# Tuning a minibinder around a methionine loop

A methionine sits in a loop of the target, a surface-adhesin protein E-like domain-containing protein, offering a partner both a flexible nonpolar side chain and a backbone that can take part in hydrogen bonds. The starting design, a 72-residue minibinder, met this loop with helices 1 and 3, and helix 3 also lay against the neighbouring strands.

Target sequence: MRYLNLIFLVFISSNVLSASWIEVGDAIYVDVNSIKKDKGLVFYSSLENMTTMGLNSVVVTHEANCAKRQVKELNILYYGQPMGQGELVEKKTLNNIKSIEPNTKKYYAMKFACQKAK

Starting binder sequence: QMHFVPIESQSKEDFDLYMEFYRKLKKEYPELAEDIDKVIEQMEKLKNGPRTKSAIRKLQLLIIKVYEKIQN

The predicted pose of the binder on its target:
Amino acid sequence: MRYLNLIFLVFISSNVLSASWIEVGDAIYVDVNSIKKDKGLVFYSSLENMTTMGLNSVVVTHEANCAKRQVKELNILYYGQPMGQGELVEKKTLNNIKSIEPNTKKYYAMKFACQKAK
Amino acid sequence: QMHFVPIESQSKEDFDLYMEFYRKLKKEYPELAEDIDKVIEQMEKLKNGPRTKSAIRKLQLLIIKVYEKIQN
């Protein structure tokens, strides 16, 4: 490809901390190093292992309104192995705001991130 | 420590467990029966045949399709 977009090559070494996955529910984790508060919203990455489905894992980045129990899913990354390992199988961007039901895996992830955010 | 075996190295017994999960899932989501049956069919092929990169990727994409429909 002669007209490869070279701008993405500059960001491959972004100085992002390694993920530190903390289990917050059955087969669901939050990256403690991803948790940030900005303008009253909490940002975090979650990971779900899906080995019973044979997919292995999915990582989702979130923008949460903690008071409303609502999240916007920003990026969805599907990996071929558990814990975000292996090849990236599929990536999706774009999100609707979702209300988070209590006592779900997504609720435990949001609750943990909202409690840890400063 | 949690250890997961890559799909190309999973036992035939592991595939049997996955297929049973999908058969139960089909009872819960009968409207997804066609999509779920495609997953089971591809798992049967990988259980009993060559586990090429393309066959594994096909399975992974079929699973993603079912997962996303359940999330709606």

All structures and shifts in binding described here were computed predictions, not laboratory measurements. Each step changed the current lead, meaning the best design up to that point, and was compared with it.

## Step 1: E68F

Binder E68, on helix 3, lay against target Y78 and K92, with a hydrogen bond to the first and a salt bridge to the second. Phenylalanine left the modelled interaction about as strong as before and was not kept. The ring packed against target I76, K92 and L94, so new nonpolar contact may have offset the lost polar bonds.

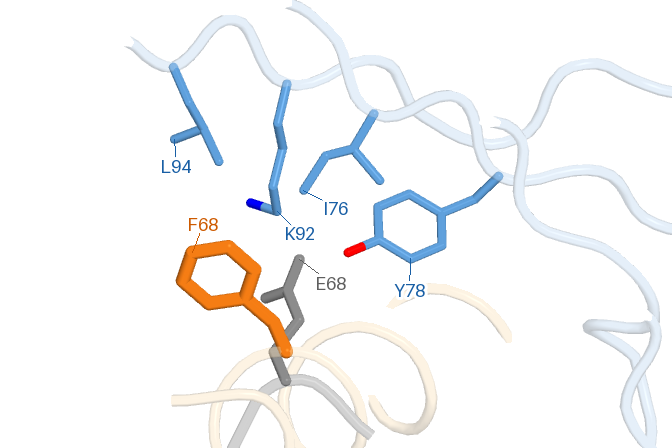
E68F beside target I76, Y78, K92 and L94, with the old side chain in gray, the new one in orange and target residues in blue. Throughout, dashed lines are the polar contacts of just the one model drawn; a bond that most other predictions lack is treated as absent in the text.

## Step 2: Y22N+Y67N

Binder Y22, on helix 1, touched target M53 and hydrogen-bonded to its backbone. Binder Y67, on helix 3, hydrogen-bonded to target E48 and rested on M50, M53 and Y78. With asparagine at both positions, the modelled interaction got weaker, and the pair was dropped. The binder could no longer be placed reliably. Losing aromatic surface is a plausible cause, though neither change can be singled out.

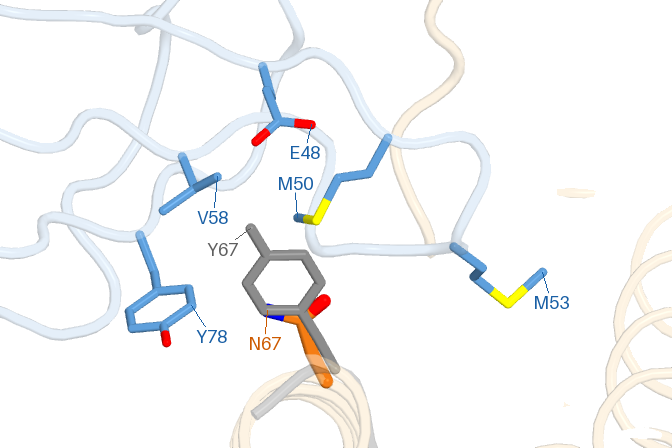
Y67N with target E48, M50, M53, V58 and Y78.

## Step 3: F4G+E68A

F4, in a binder loop, leaned on target P82, while binder E68 held target Y78 and K92. Trimming both weakened the modelled interaction, so the starting design remained the current lead. Glycine only grazed P82, as alanine did Y78. Unlike phenylalanine at 68, alanine offered little in exchange for the polar bonds, but losing the ring at 4 may also have mattered.

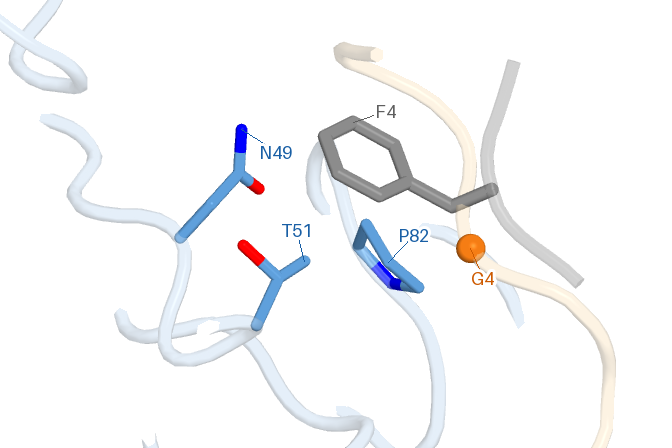
F4G near target N49, T51 and P82.

## Step 4: F21Y

Binder F21, on helix 1, rested against target M53. Adding a hydroxyl made no appreciable difference to the modelled interaction, and the change was set aside. The tyrosine touched target T52 as well as M53, while binder I7 gained packing with target L55, and binder Y67 with target E48. These extra contacts apparently added little.

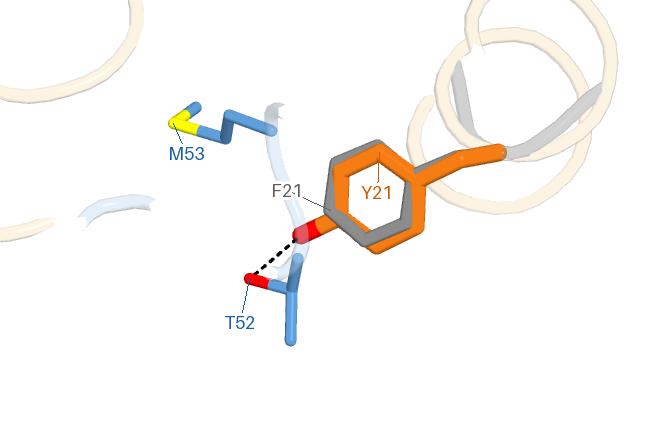
F21Y with target T52 and M53, the old binder superimposed on the new pose.

## Step 5: R57A+E68V

On helix 3, binder R57 hydrogen-bonded to the backbone of target V89, and binder E68 engaged target Y78 and K92. The modelled interaction became far weaker when both were replaced, and the variant was discarded. No dependable pose emerged. Neither new side chain can form those polar bonds, so the helix probably lost anchors at both ends of its contact surface.

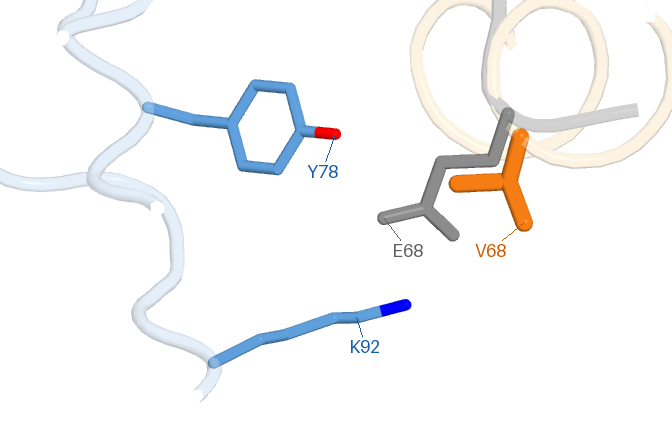
E68V with target Y78 and K92, the variant superimposed on the earlier design's pose.

## Step 6: I64F

Binder I64, on helix 3, nestled among target L55, Y78 and V89. Phenylalanine gave a weaker modelled interaction and was not adopted. The binder's placement became uncertain, leaving no contacts to interpret, but a large, rigid ring may fit poorly in the space that isoleucine occupied.

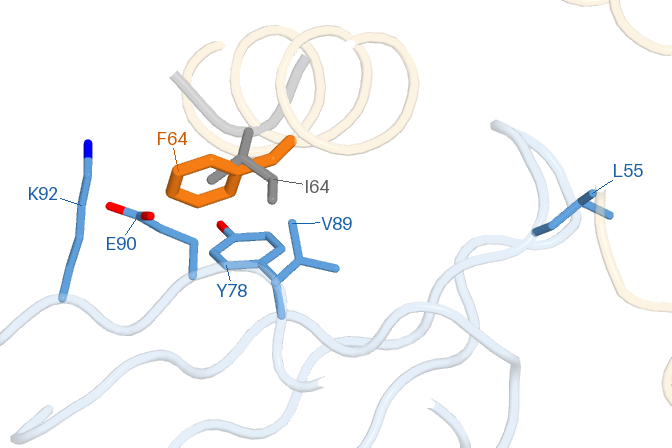
I64F among target L55, Y78, V89, E90 and K92.

## Step 7: F4L+I64V

Binder F4 touched target P82, and binder I64 spanned target L55, Y78 and V89. With smaller nonpolar residues at both, the modelled interaction weakened, and the current lead stood. Leucine found no lasting contact, while valine retained only Y78. Reduced reach at either position, or both, could account for the loss.

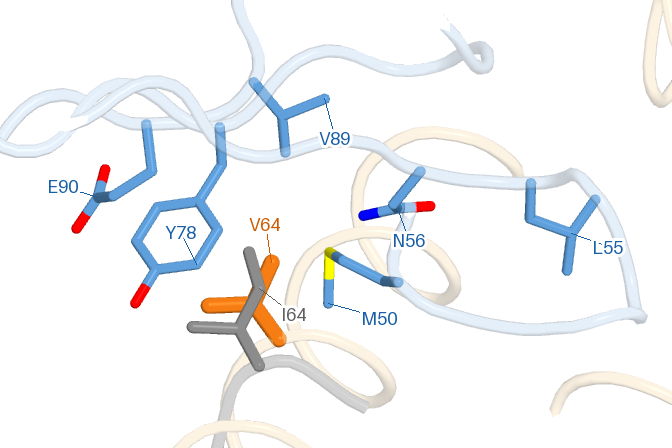
I64V with nearby target residues, including L55, Y78 and V89.

## Step 8: I63Q

Binder I63, on helix 3, lay along target loop residues M53, G54 and L55. Glutamine made the modelled interaction stronger, and this variant became the current lead. Q63 still packed against M53 and also hydrogen-bonded to its backbone. Loops often leave backbone groups free to pair, and the amide probably satisfied one that isoleucine could only cover.

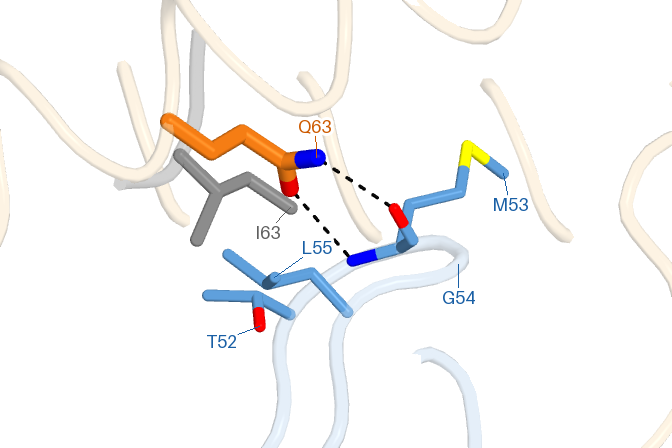
I63Q beside target T52, M53, G54 and L55.

## Step 9: L61R

Binder L61, on helix 3, only brushed target E90. With arginine there, the modelled interaction got weaker, and leucine was retained. R61 skimmed target V89 and E90 without forming a salt bridge. Elsewhere, binder Y18, F21 and Y22 gained contacts with the target's M53–G54 stretch, while binder I7 and Q10 lost theirs. That rearrangement may have been a poor trade.

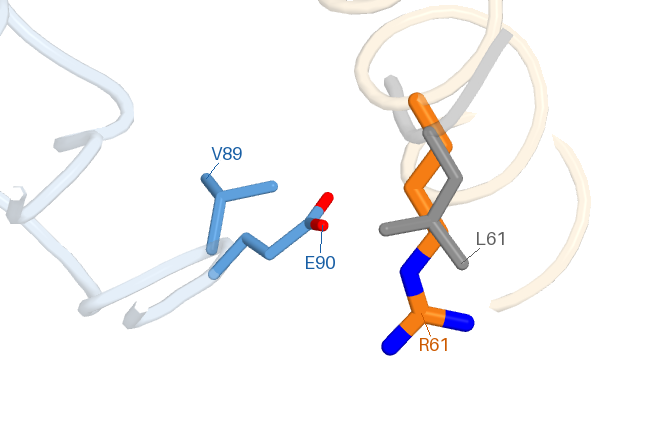
L61R near target V89 and E90.

## Step 10: Y22E

In the current lead, binder Y22 made only glancing contact with target T52. Changing it to glutamate strengthened the modelled interaction, so Y22E was carried forward with I63Q. E22 was just as marginal against T52, and binder Y67 lost its hydrogen bond to target E48. The contacts do not explain this gain.

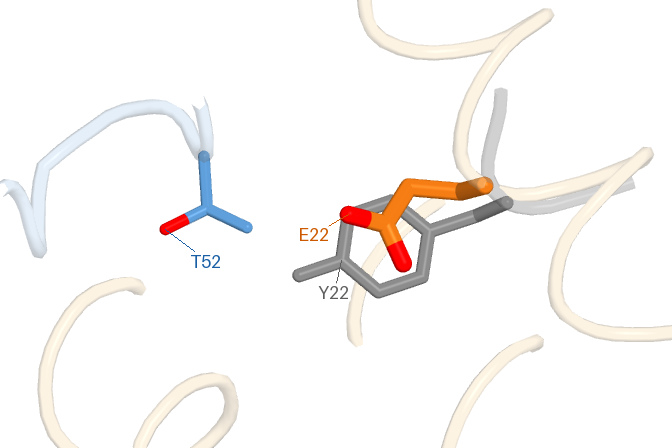
Y22E next to target T52.

## Step 11: I64M

Binder I64 now sat against target L55, Y78 and E90. Methionine produced a far weaker modelled interaction and was rejected. It touched the same residues, so the contacts alone give no reason. Taken with the phenylalanine and valine variants, the result suggests that this spot suits the particular size and branched shape of isoleucine.

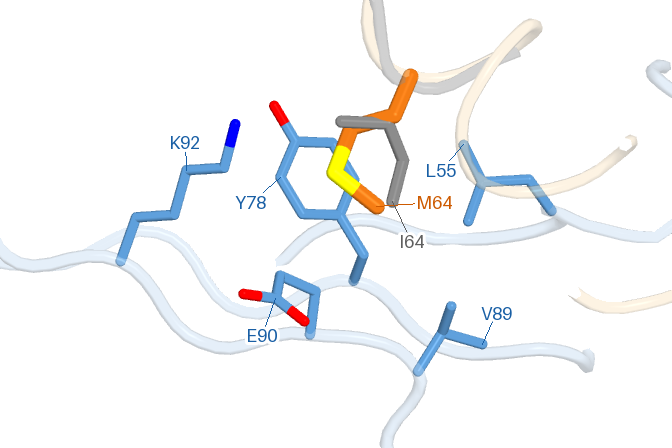
I64M among target L55, Y78, V89, E90 and K92.

## Step 12: Q63I

Binder Q63 hydrogen-bonded to the backbone of target M53 and, in this lead, touched target L55. Restoring isoleucine weakened the modelled interaction, so glutamine stayed. I63 packed against target T52 and L55 but could not make the hydrogen bond, which supports the reading of step 8.

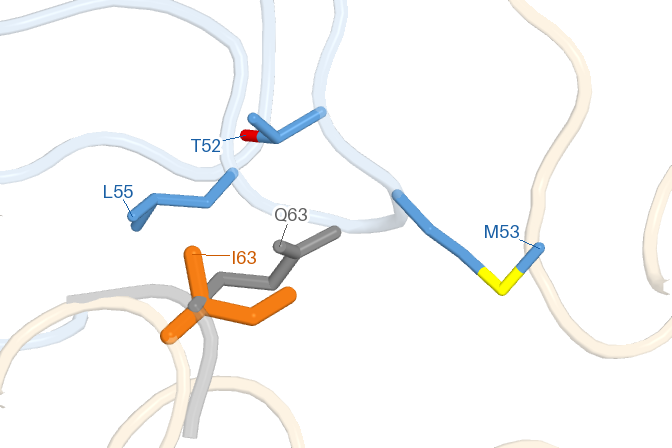
Q63I beside target T52, M53 and L55.

## Step 13: Q60L+L61K

Binder Q60, on helix 3, touched target G54 and V89 and hydrogen-bonded to the G54 backbone, while binder L61 hardly reached target E90. The modelled interaction was far weaker after the double change, which was not kept. L60 retained only V89. K61 formed a salt bridge with E90, but binder R57 lost its own bridge to that residue. The pair may thus have surrendered a backbone bond while merely relocating a salt bridge.

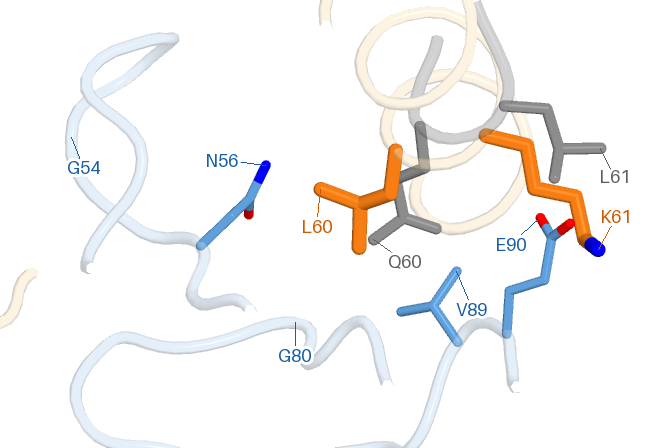
Q60L+L61K with target G54, N56, G80, V89 and E90.

## Step 14: L59I

Binder L59, on helix 3, pressed against target M53. Its isomer isoleucine gave a weaker modelled interaction, leaving the current lead in place. I59 scarcely reached M53. Moving the branch closer to the backbone probably drew nonpolar surface away from the methionine.

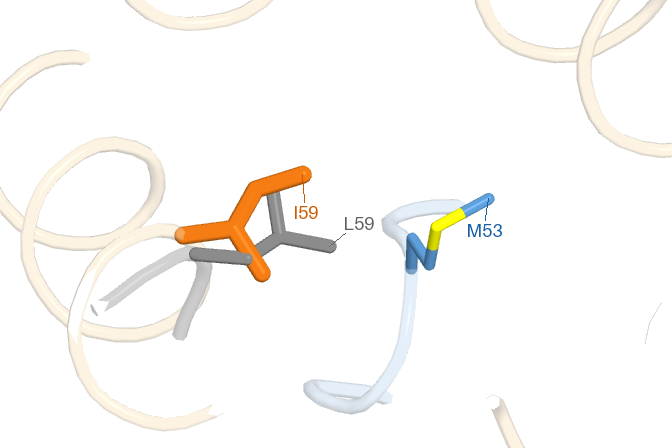
L59I next to target M53.

## Step 15: I7H

I7, in a binder loop, covered target M53 and G54. Histidine made the modelled interaction far weaker and was discarded. H7 had no consistent contact with the target, and binder Q60 lost its hydrogen bond to the G54 backbone. The more polar ring presumably suited the methionine poorly, and its effect seems to have spread to a neighbouring bond.

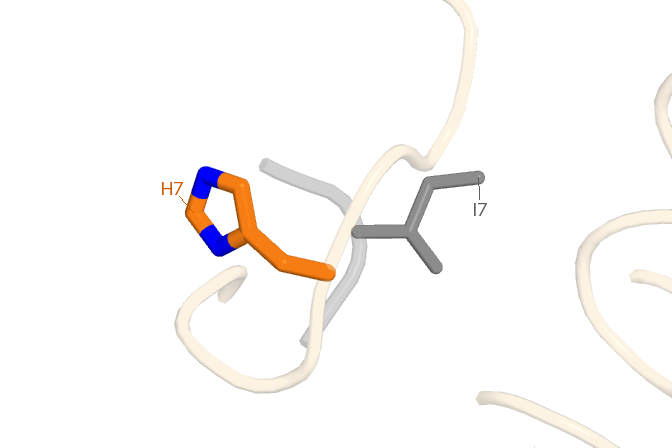
I7H, the old binder superimposed on the new pose, with no target residue near enough to draw.

## Step 16: Y67D

Binder Y67 lay across target M50, V58 and Y78. The modelled interaction weakened with aspartate, so tyrosine remained. D67 kept M50 and Y78 and hydrogen-bonded to the latter, but it missed V58, and binder E68 lost both its packing and its hydrogen bond with Y78. A short, charged residue probably covered this largely nonpolar patch poorly and competed with its neighbour.

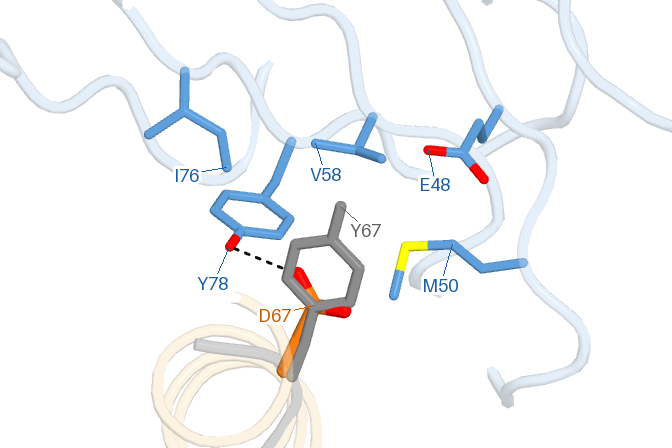
Y67D with target E48, M50, V58, I76 and Y78.

## Step 17: H3P+F21Y

Neither H3, in a binder loop, nor binder F21 had a persistent target contact in the current lead. Changed together, they gave a stronger modelled interaction, and both changes were kept. The new residues also lacked stable contacts, but binder I64 gained target V89 and binder Y67 gained target L55, while binder I7 lost target G54.

The benefit was probably indirect, perhaps through a stiffer loop or a small shift in seating. F21Y alone had been neutral in step 4, but in a different background, so the gain cannot be assigned to proline.

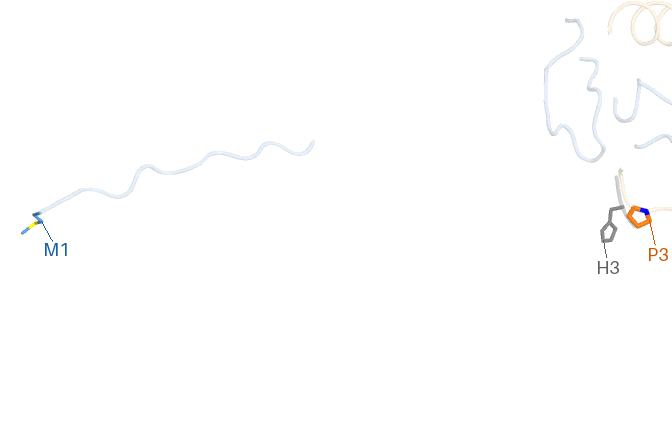
H3P with target M1.

## Step 18: R57I

Binder R57 hydrogen-bonded to the backbone of target V89. With isoleucine the modelled interaction got weaker, and arginine was retained. I57 only grazed target E87. Binder Q10 and Y18 gained contact with target M53 and T52, respectively, while binder Y67 lost target V58. The missing backbone bond is a likely cause, consistent with step 5.

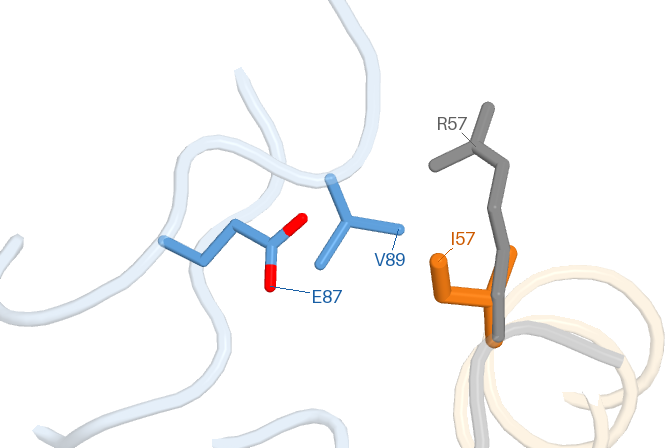
R57I near target E87 and V89.

## The resulting design

The best design was the one from step 17, carrying H3P+F21Y+Y22E+I63Q. Its modelled interaction was far stronger than that of the starting design, and its interface was predicted with confidence.

Final binder sequence: QMPFVPIESQSKEDFDLYMEYERKLKKEYPELAEDIDKVIEQMEKLKNGPRTKSAIRKLQLLQIKVYEKIQN

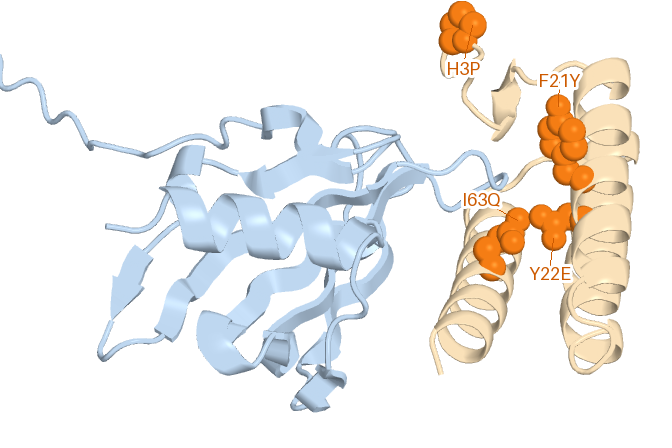
The whole final complex, with the target in pale blue, the binder in pale orange and the side chains that differ from the start as orange spheres.

## What this target wants from a binder

The predictions favor nonpolar packing around target M53, combined with hydrogen bonds to the nearby backbone. In the final design, binder I7, F15, Y18, M43 and L59 surrounded the methionine, and isoleucine at 7 and leucine at 59 each outperformed the alternative tried. Glutamine suited binder positions 60 and 63, reaching the backbone of target G54 and M53, respectively. The evidence was clearest at 63, which was changed alone in both directions.

Along the target's strands, the predictions favor isoleucine at binder position 64, against target L55, Y78 and V89, and tyrosine at 67, over target M50, L55, V58 and Y78. Polar anchors flanked this core: binder R57 bonded to the backbone of target V89, and binder E68 to target Y78 and K92, although phenylalanine served about equally well at 68. Binder F4 added packing against target N56, Q81 and P82, but was never changed alone.

The predictions argue against reshaping the side chains at binder positions 59 and 64, placing histidine at 7 or a small polar residue at 67, and giving up the backbone hydrogen bonds. Neither variant with a positive charge at 61 helped, despite the nearby target E90. They favor keeping binder E22 and the pair P3 and Y21, whose predicted benefits came with little or no direct contact with the target.